# Minibinder design review: a Corynebacterium DUF2020 domain-containing protein

The target was a DUF2020 domain-containing protein from Corynebacterium.

Target sequence: MLRSLPSRLPRLSACVAVGLAAALTACSAPGGGEIDDAAPTTAATDVTVDGADGADAAGAAGAAEADGLPVEADPEVPGGRENGTPCPYLDSEWVARTNGQKVTGQGTDERFATPACVFWSYGEAPQLQVSVRHMASPEEATAVVDRAAPIDSTNPAEEIPGWSGGRAGGQLVAEPWGALYAVAKGPTAVVVFSDQGQSVKAEAVAREVIANLGL

Starting binder sequence: MTFLEALEEAIDALEKGEFTPEERKEFLLIILEELHAIAREELKEKGFDIEESWEARRRLAAVFYENMDDKEKALEKLREFKEEYEREFG

Predicted structure:
């Protein structure tokens, strides 16, 4: 609702141009004096991702195996941020750079054939939620996308060849999320929710998921 | 604010802005999301059906994604889209 349009654009022109330049050059680039600066010792935190097993398993099993869960199934990470299981297809430092927030916790939902991955920063709610669905039919994959990205409140997402769906940012997405990117190809759907306000970050994550899993 | 007014502001900012290539891409993608929101509401208010609105917004996204690496081509294609939009929905 706060995206009622006239007041946003005068602010957008002035604030986005100024805020974008500030965010790109001053606030975002320095990492806000974040843990990134404190992590010059990240060499000791080699997340030697035995999660290659997860990616290998997904690749080895092929894309044909339906996950057997209903369209309405949402990720549920046992233990929440304390789960600790690394995402088998997304590196947590890459996620932190891409979504713009340090990853302080992560976990997976193994009910899905390709595990769903959820990442936290310092807030109580997650910063990023990734779902990869293998449905029994293309119609069910489309239903997953349409549920996540209703056509009457989202915008087209067709920039990834072979994939189509919807995207939204700002107030158009249900709390705790700020943006979404949801696409399907055949019986496969990739759904990304981000706590950031623009869906371009969620798109970047979806592209990485598709690439890393060979979808 | 109308979609055409917003698009003209975006074109002007792109033309006059001092962006690195990376800054320009990020600017364009953020602006596309705002322009999409404006077009969606405006076309709904004018009574166009959701499929007409969806297609127009899809074409706008294609202009951005196909041309974001070339400022002058992006400007040319955005001005062409502005004329098409005005003819079709004006």
């Amino acid at each position: 609702m706060l995206r009622s349009l006239p007041s946003r654009l005068p602010r957008l022109s002035a604030c986005v141009a100024v805020g974008l330049a500030a965010a790109l050059t001053a606030c975002s680039a320095p990492g806000g004096g974040e843990i990134d600066d404190a992590a010059p010792t990240t060499a000791a935190t080699d997340v030697t991702v035995d999660g290659a097993d997860g990616a290998d398993a997904a690749g080895a099993a092929g894309a044909a195996e339906a996950d057997g869960l209903p369209v309405e199934a949402d990720p549920e990470v046992p233990g929440g941020r304390e789960n600790g299981t690394p995402c088998p297809y997304l590196d947590s430092e890459w996620v932190a750079r891409t979504n713009g927030q340090k990853v302080t916790g992560q976990g997976t939902d193994e009910r899905f054939a390709t595990p769903a991955c959820v990442f936290w920063s310092y807030g109580e709610a997650p910063q990023l939620q990734v779902s990869v669905r293998h449905m029994a039919s293309p119609e069910e994959a489309t239903a997953v996308v349409d549920r996540a990205a209703p056509i009457d409140s989202t915008n087209p997402a067709e920039e990834i060849p072979g994939w189509s769906g919807g995207r939204a940012g700002g107030q158009l997405v249900a709390e705790p999320w700020g943006a979404l990117y949801a696409v399907a190809k055949g019986p496969t759907a990739v759904v990304v929710f981000s706590d950031q306000g623009q869906s371009v970050k969620a798109e970047a994550v979806a592209r990485e998921v598709i690439a890393n899993l060979g979808l | 604010m109308t979609f055409l007014e917003a698009l003209e502001e975006a074109i002007d900012a792109l033309e006059k802005g001092e962006f690195t290539p990376e800054e320009r891409k990020e600017f364009l993608l953020i602006i596309l999301e705002e322009l999409h929101a404006i077009a969606r509401e405006e076309l709904k208010e004018k009574g166009f059906d959701i499929e007409e609105s969806w297609e127009a917004r899809r074409r706008l996204a294609a202009v951005f994604y196909e041309n974001m690496d070339d400022k002058e081509k992006a400007l040319e294609k955005l001005r062409e889209f502005k004329e098409e939009y005005e003819r079709e929905f004006g």

All structures here were computed, so every effect on binding is a prediction rather than a measurement.

## Helix 2 beside the target's nonpolar residues

Glu26→Ile, in the binder's helix 2, ranked far worse than the starting design. Glutamate had only grazed target Leu20, whereas isoleucine lay against Leu20 and Ala23. The binder shifted, and its Phe27 moved from target Leu20 to Val16. A side chain branched close to the backbone may have fitted poorly here, despite its nonpolar partners.

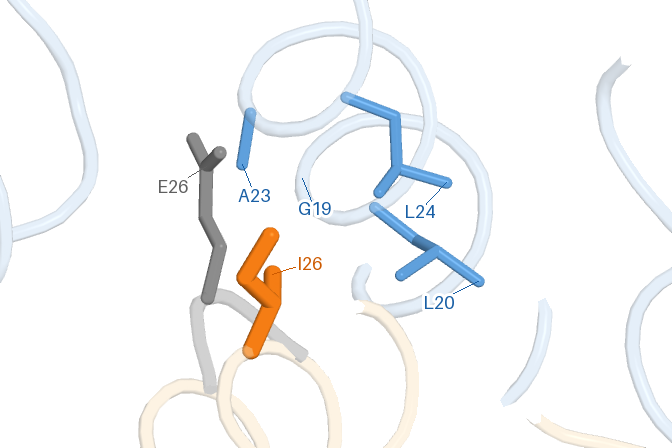
Glu26→Ile near target Gly19, Leu20, Ala23 and Leu24, with the old side chain gray, the new one orange and target residues blue. Dashes in these pictures mark polar contacts in a single prediction; only those that persist from model to model count as bonds in the text.

Leu29→Ala, in the same helix, left predicted binding essentially unchanged. Alanine still touched target Val200, suggesting that leucine's bulk was dispensable, although the pose moved and binder Tyr65 lost target Glu203. The starting design remained the running best.

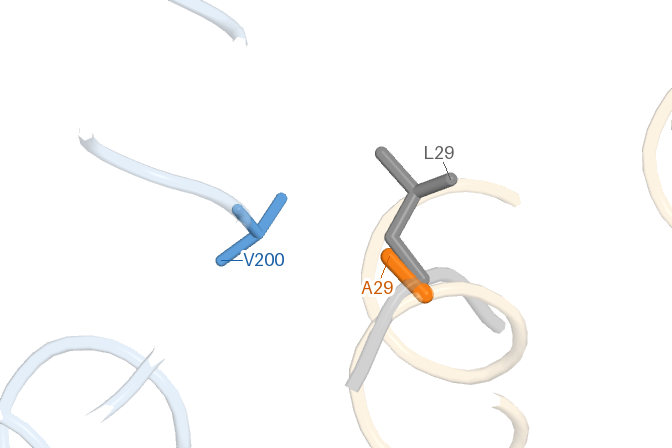
Leu29→Ala beside target Val200.

## Helix 3 at the charged patch

With Tyr65→Asp, the modelled interface deteriorated sharply. The tyrosine had rested against target Glu159 and Glu203 and hydrogen-bonded to Arg167 and Glu203. The mutant could not be placed reliably on the target. Aspartate probably lacked the necessary reach and brought negative charge toward the glutamates.

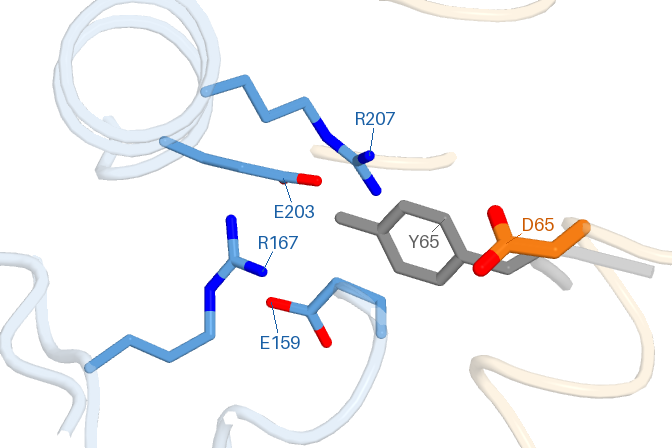
Tyr65→Asp laid onto the earlier pose, with target Glu159, Arg167, Glu203 and Arg207.

## The binder's N-terminus and helix 2

Met1→Leu and Ile31→Leu together greatly reduced predicted binding. The binder's terminal Met1 had touched target Leu9, and its helix 2 residue Ile31 had touched target Leu12. Neither leucine held a consistent contact, and the binder adopted another pose. Both changes were chemically conservative, and the loss could not be assigned to either alone.

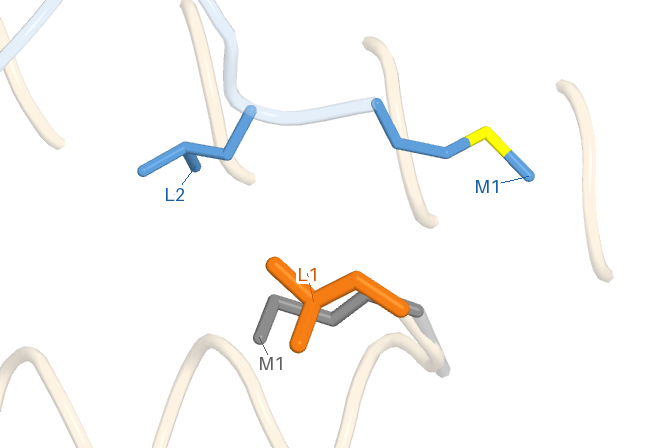
Met1→Leu near the target's own Met1 and Leu2, with the old binder laid onto the new pose.

Glu26→Met strengthened the modelled interaction and became the running best. Methionine settled against target Ala23, where glutamate had merely brushed Leu20. As the pose adjusted, binder Arg40 gained a hydrogen bond to the backbone of target Asp152, and binder Met1 traded target Leu9 for Arg11. A flexible, unbranched, nonpolar chain may have suited this surface better than glutamate or isoleucine.

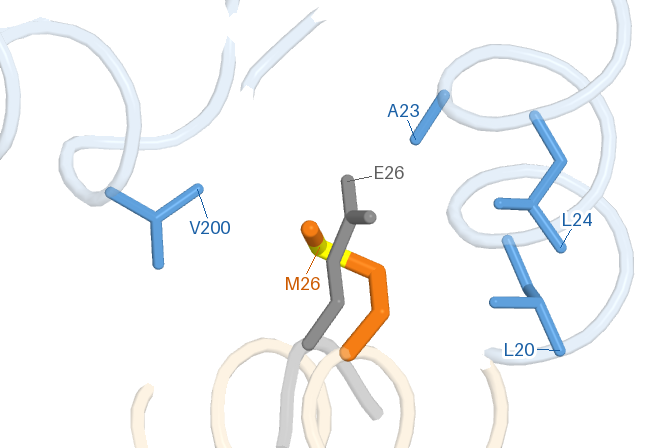
Glu26→Met with target Leu20, Ala23, Leu24 and Val200.

## In and around the contact face of helices 2 and 3

The Phe64→Val mutant ranked far worse than the running best. Neither residue at this helix 3 position touched the target consistently, yet binder Glu33 and Arg40 lost their hydrogen bonds to the backbones of target Gly169 and Asp152, respectively. Direct contacts did not explain the result; the ring may have supported the binder's own fold.

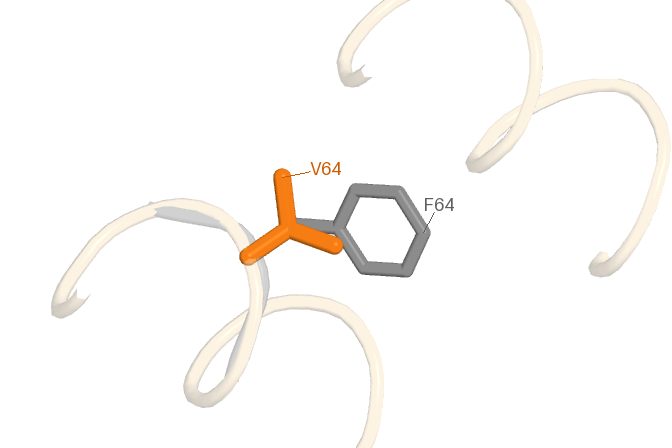
Phe64→Val, with the old binder laid onto the new pose and no target residue close enough to draw.

Pairing Ile31→Ala with His36→Gln in helix 2 made little difference to the ranking, and the pair was not kept. Position 31 gave up its contact with target Val16, while glutamine stayed against target Asn155 as histidine had. Both changes seemed tolerable, though opposing effects could have cancelled.

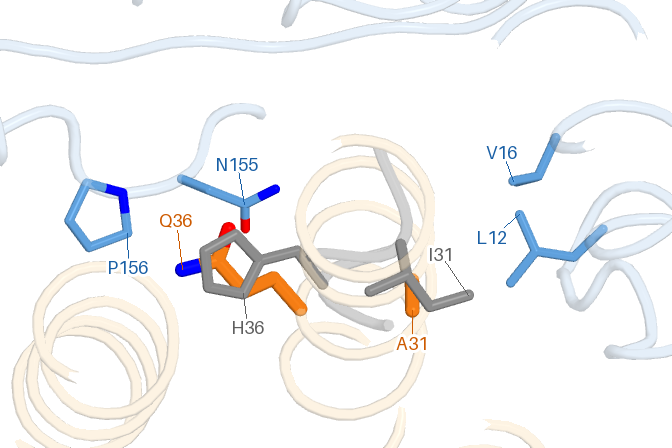
Ile31→Ala and His36→Gln with target Leu12, Val16, Asn155 and Pro156.

Trp54→Tyr, in helix 3, made the modelled interaction much weaker. Tyrosine retained tryptophan's partners, target Ile151, Asn155 and Pro156, and added a hydrogen bond to the Gly165 backbone. Those contacts did not account for the loss. Possibly the broader indole ring covered this loop in a way that an extra polar bond could not replace.

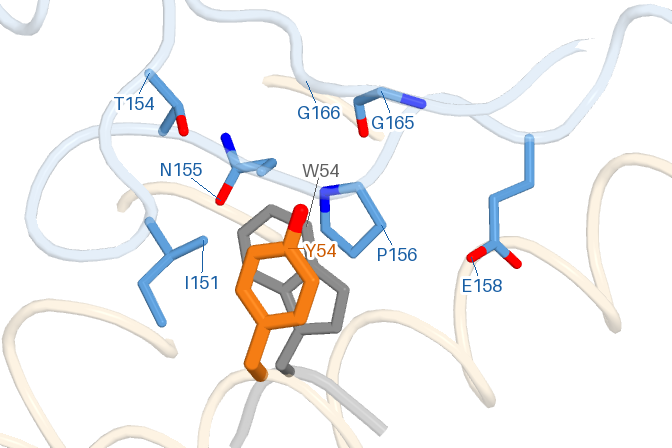
Trp54→Tyr among target residues including Ile151, Asn155, Pro156 and Gly165.

## Helices 1 and 2 along the target's N-terminal stretch

Ala13→Gly together with Ile31→Ala improved predicted binding, and both were carried forward. In helix 1, position 13 lost its contacts with target Pro6 and Leu9, while position 31 moved from target Val16 to Leu12. In the shifted pose, binder Phe19 reached target Val16 and binder Glu33 met target Gln198. Smaller side chains may have let the binder settle differently, but neither change was tested alone.

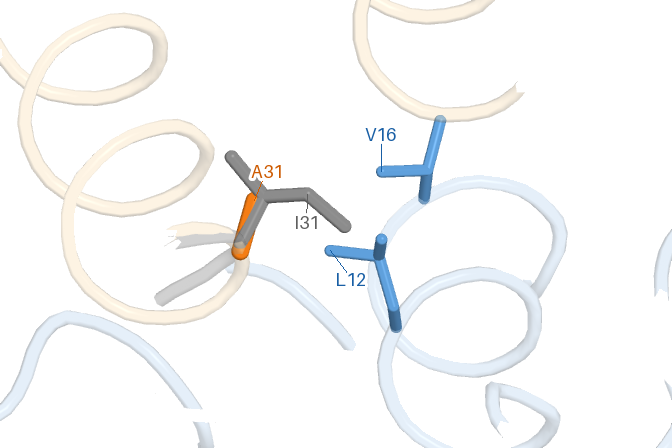
Ile31→Ala beside target Leu12 and Val16.

After Met26→Arg, the design ranked far below the running best. Methionine had by then lain against target Cys27. Arginine instead touched target Val200 and formed a salt bridge with Glu203, in a different pose. Its charge may have favored that arrangement at the expense of the wider fit.

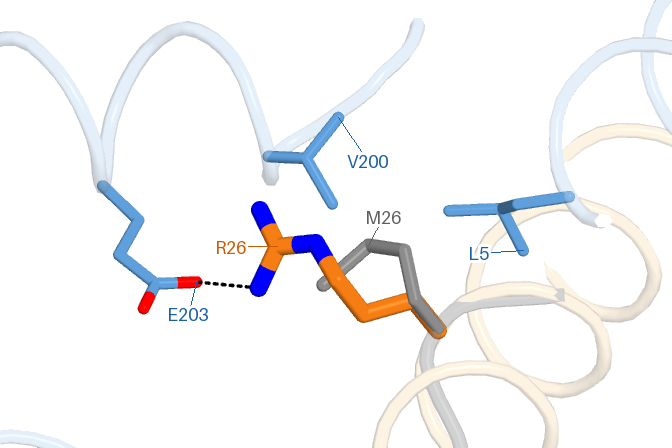
Met26→Arg with target Leu5, Val200 and Glu203, the old binder laid onto the new pose.

## Helix 2 at target Ser199 and Val200

Predicted binding was greatly reduced by Glu33→Tyr. Glutamate had sat against target Gln198 and Ser199, hydrogen-bonding to the Ser199 side chain and the backbones of Gly169 and Ser199. No dependable pose emerged with tyrosine. A bulky ring probably could not reproduce the way the carboxylate accepted hydrogen bonds from several directions.

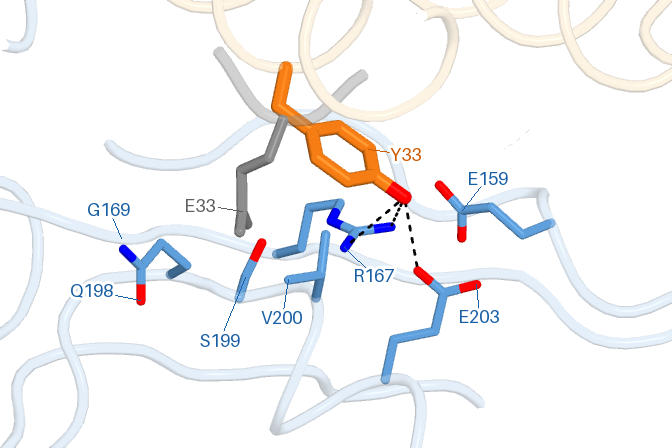
Glu33→Tyr with target residues including Gly169, Gln198, Ser199 and Val200.

Leu29→Ile caused the modelled interface to deteriorate markedly. The side chain left target Val200 for Arg167, the binder shifted, and its Glu33 lost the bond to the backbone of target Gly169. Since alanine had been tolerated earlier, the likelier problem was branching next to the helix backbone rather than a strict need for leucine.

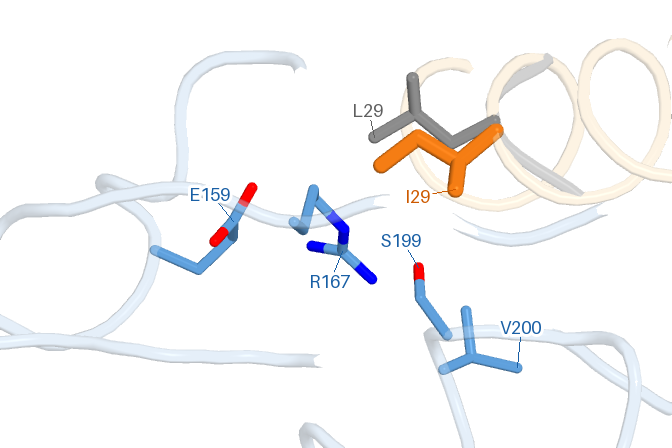
Leu29→Ile with target Glu159, Arg167, Ser199 and Val200, the old binder laid onto the new pose.

## The target loop around Asn155

Arg58→Glu, in helix 3, weakened the modelled interaction substantially. Both residues touched target Pro156 and Glu158, but the salt bridge to Glu158 gave way to neighboring negative charges. Repulsion was the likely cause.

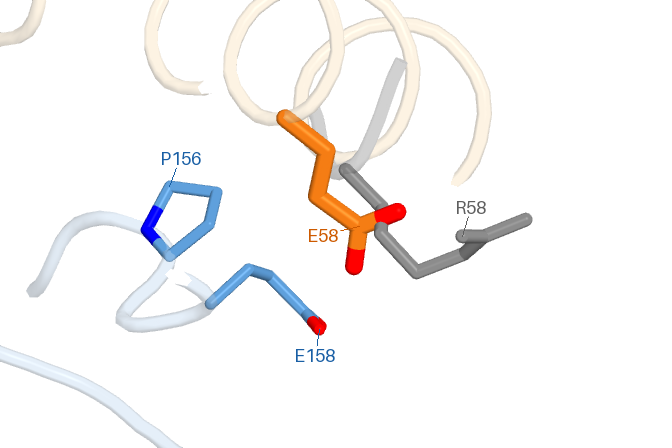
Arg58→Glu beside target Pro156 and Glu158.

With Ala37→Asn, in helix 2, the modelled interface improved, giving a new running best. Alanine had scarcely reached target Asn155 and Leu172. Asparagine hydrogen-bonded to Asn155 and the Gly169 backbone, and binder Arg40 also gained a bond to Asn155. Bridging these target loops with an amide apparently outweighed losses elsewhere, including binder Met1's contact with target Leu9.

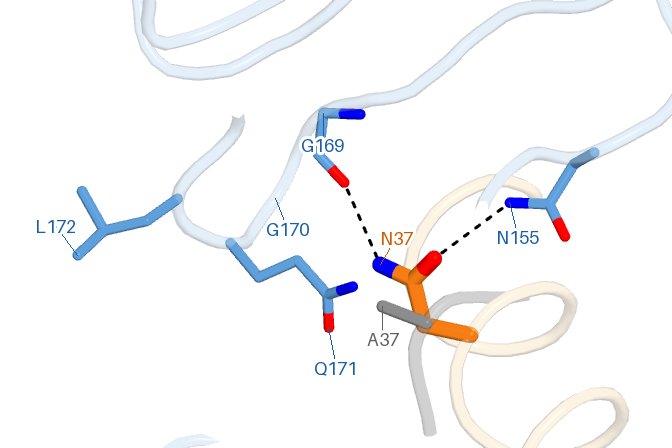
Ala37→Asn with target Asn155, Gly169, Gly170, Gln171 and Leu172.

Arg57→Glu, in helix 3, ranked much worse. Arginine had lain against target Pro156 and hydrogen-bonded to Asn155 and the Thr154 backbone. Glutamate touched Asn155 and Pro156 without those bonds, and binder Ile50 and Trp54 lost contact with target Ile151 and Asn155, respectively. The loop seemed to need a long hydrogen-bond donor here.

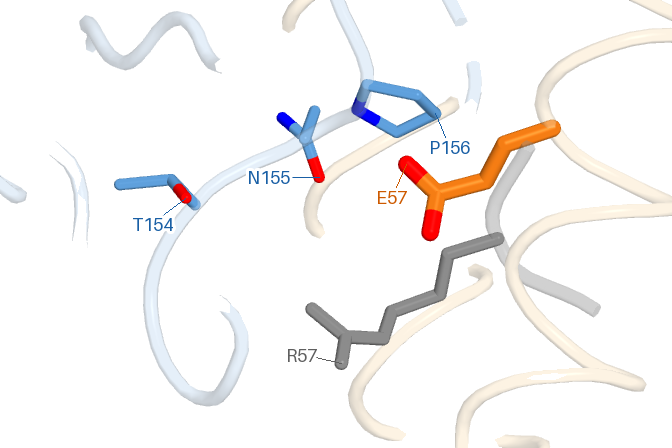
Arg57→Glu with target Thr154, Asn155 and Pro156.

Predicted binding stayed about the same with Arg58→Val, which was not carried forward. Valine kept contact with target Pro156 and Glu158 but could form no salt bridge. Set beside the glutamate mutant, this suggested that avoiding negative charge mattered more than supplying positive charge.

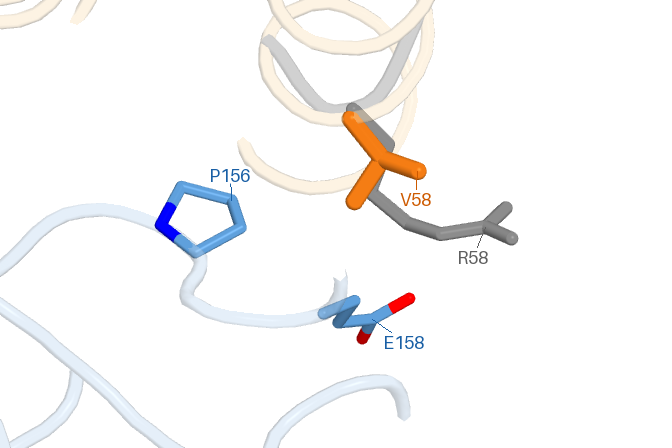
Arg58→Val beside target Pro156 and Glu158, with the old binder laid onto the new pose.

## The interface as a whole

The overall best design carried Ala13→Gly, Glu26→Met, Ile31→Ala and Ala37→Asn. It ranked far better than the start, and its interface was predicted with confidence.

Final binder sequence: MTFLEALEEAIDGLEKGEFTPEERKMFLLIALEELHNIAREELKEKGFDIEESWEARRRLAAVFYENMDDKEKALEKLREFKEEYEREFG

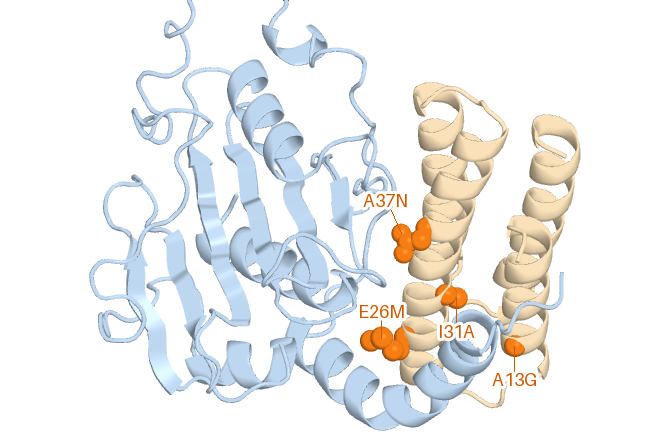
The final complex, with the target pale blue, the binder pale orange and side chains that differ from the start as orange spheres.

On binder helix 2, the predictions favored a carboxylate at 33 for target Gly169 and Ser199, and a small amide at 37 linking target Asn155 and Gly169. Position 26 did best with flexible, nonpolar methionine, which ended up against target Val200, while 29 accepted leucine or alanine. Small residues at 13 and 31 were favored as a pair.

On binder helix 3, they favored a broad aromatic ring at 54 over target Ile151, Asn155 and Pro156, arginine's donors at 57 for target Thr154 and Asn155, and tyrosine at 65 for target Arg167 and Glu203. Position 58 accepted arginine or valine, and Phe64 was worth keeping despite having no steady target partner.

The predictions disfavored acidic residues at binder positions 57, 58 and 65, isoleucine at 26 or 29, arginine at 26, and tyrosine at 33 or 54, even where the change added a contact.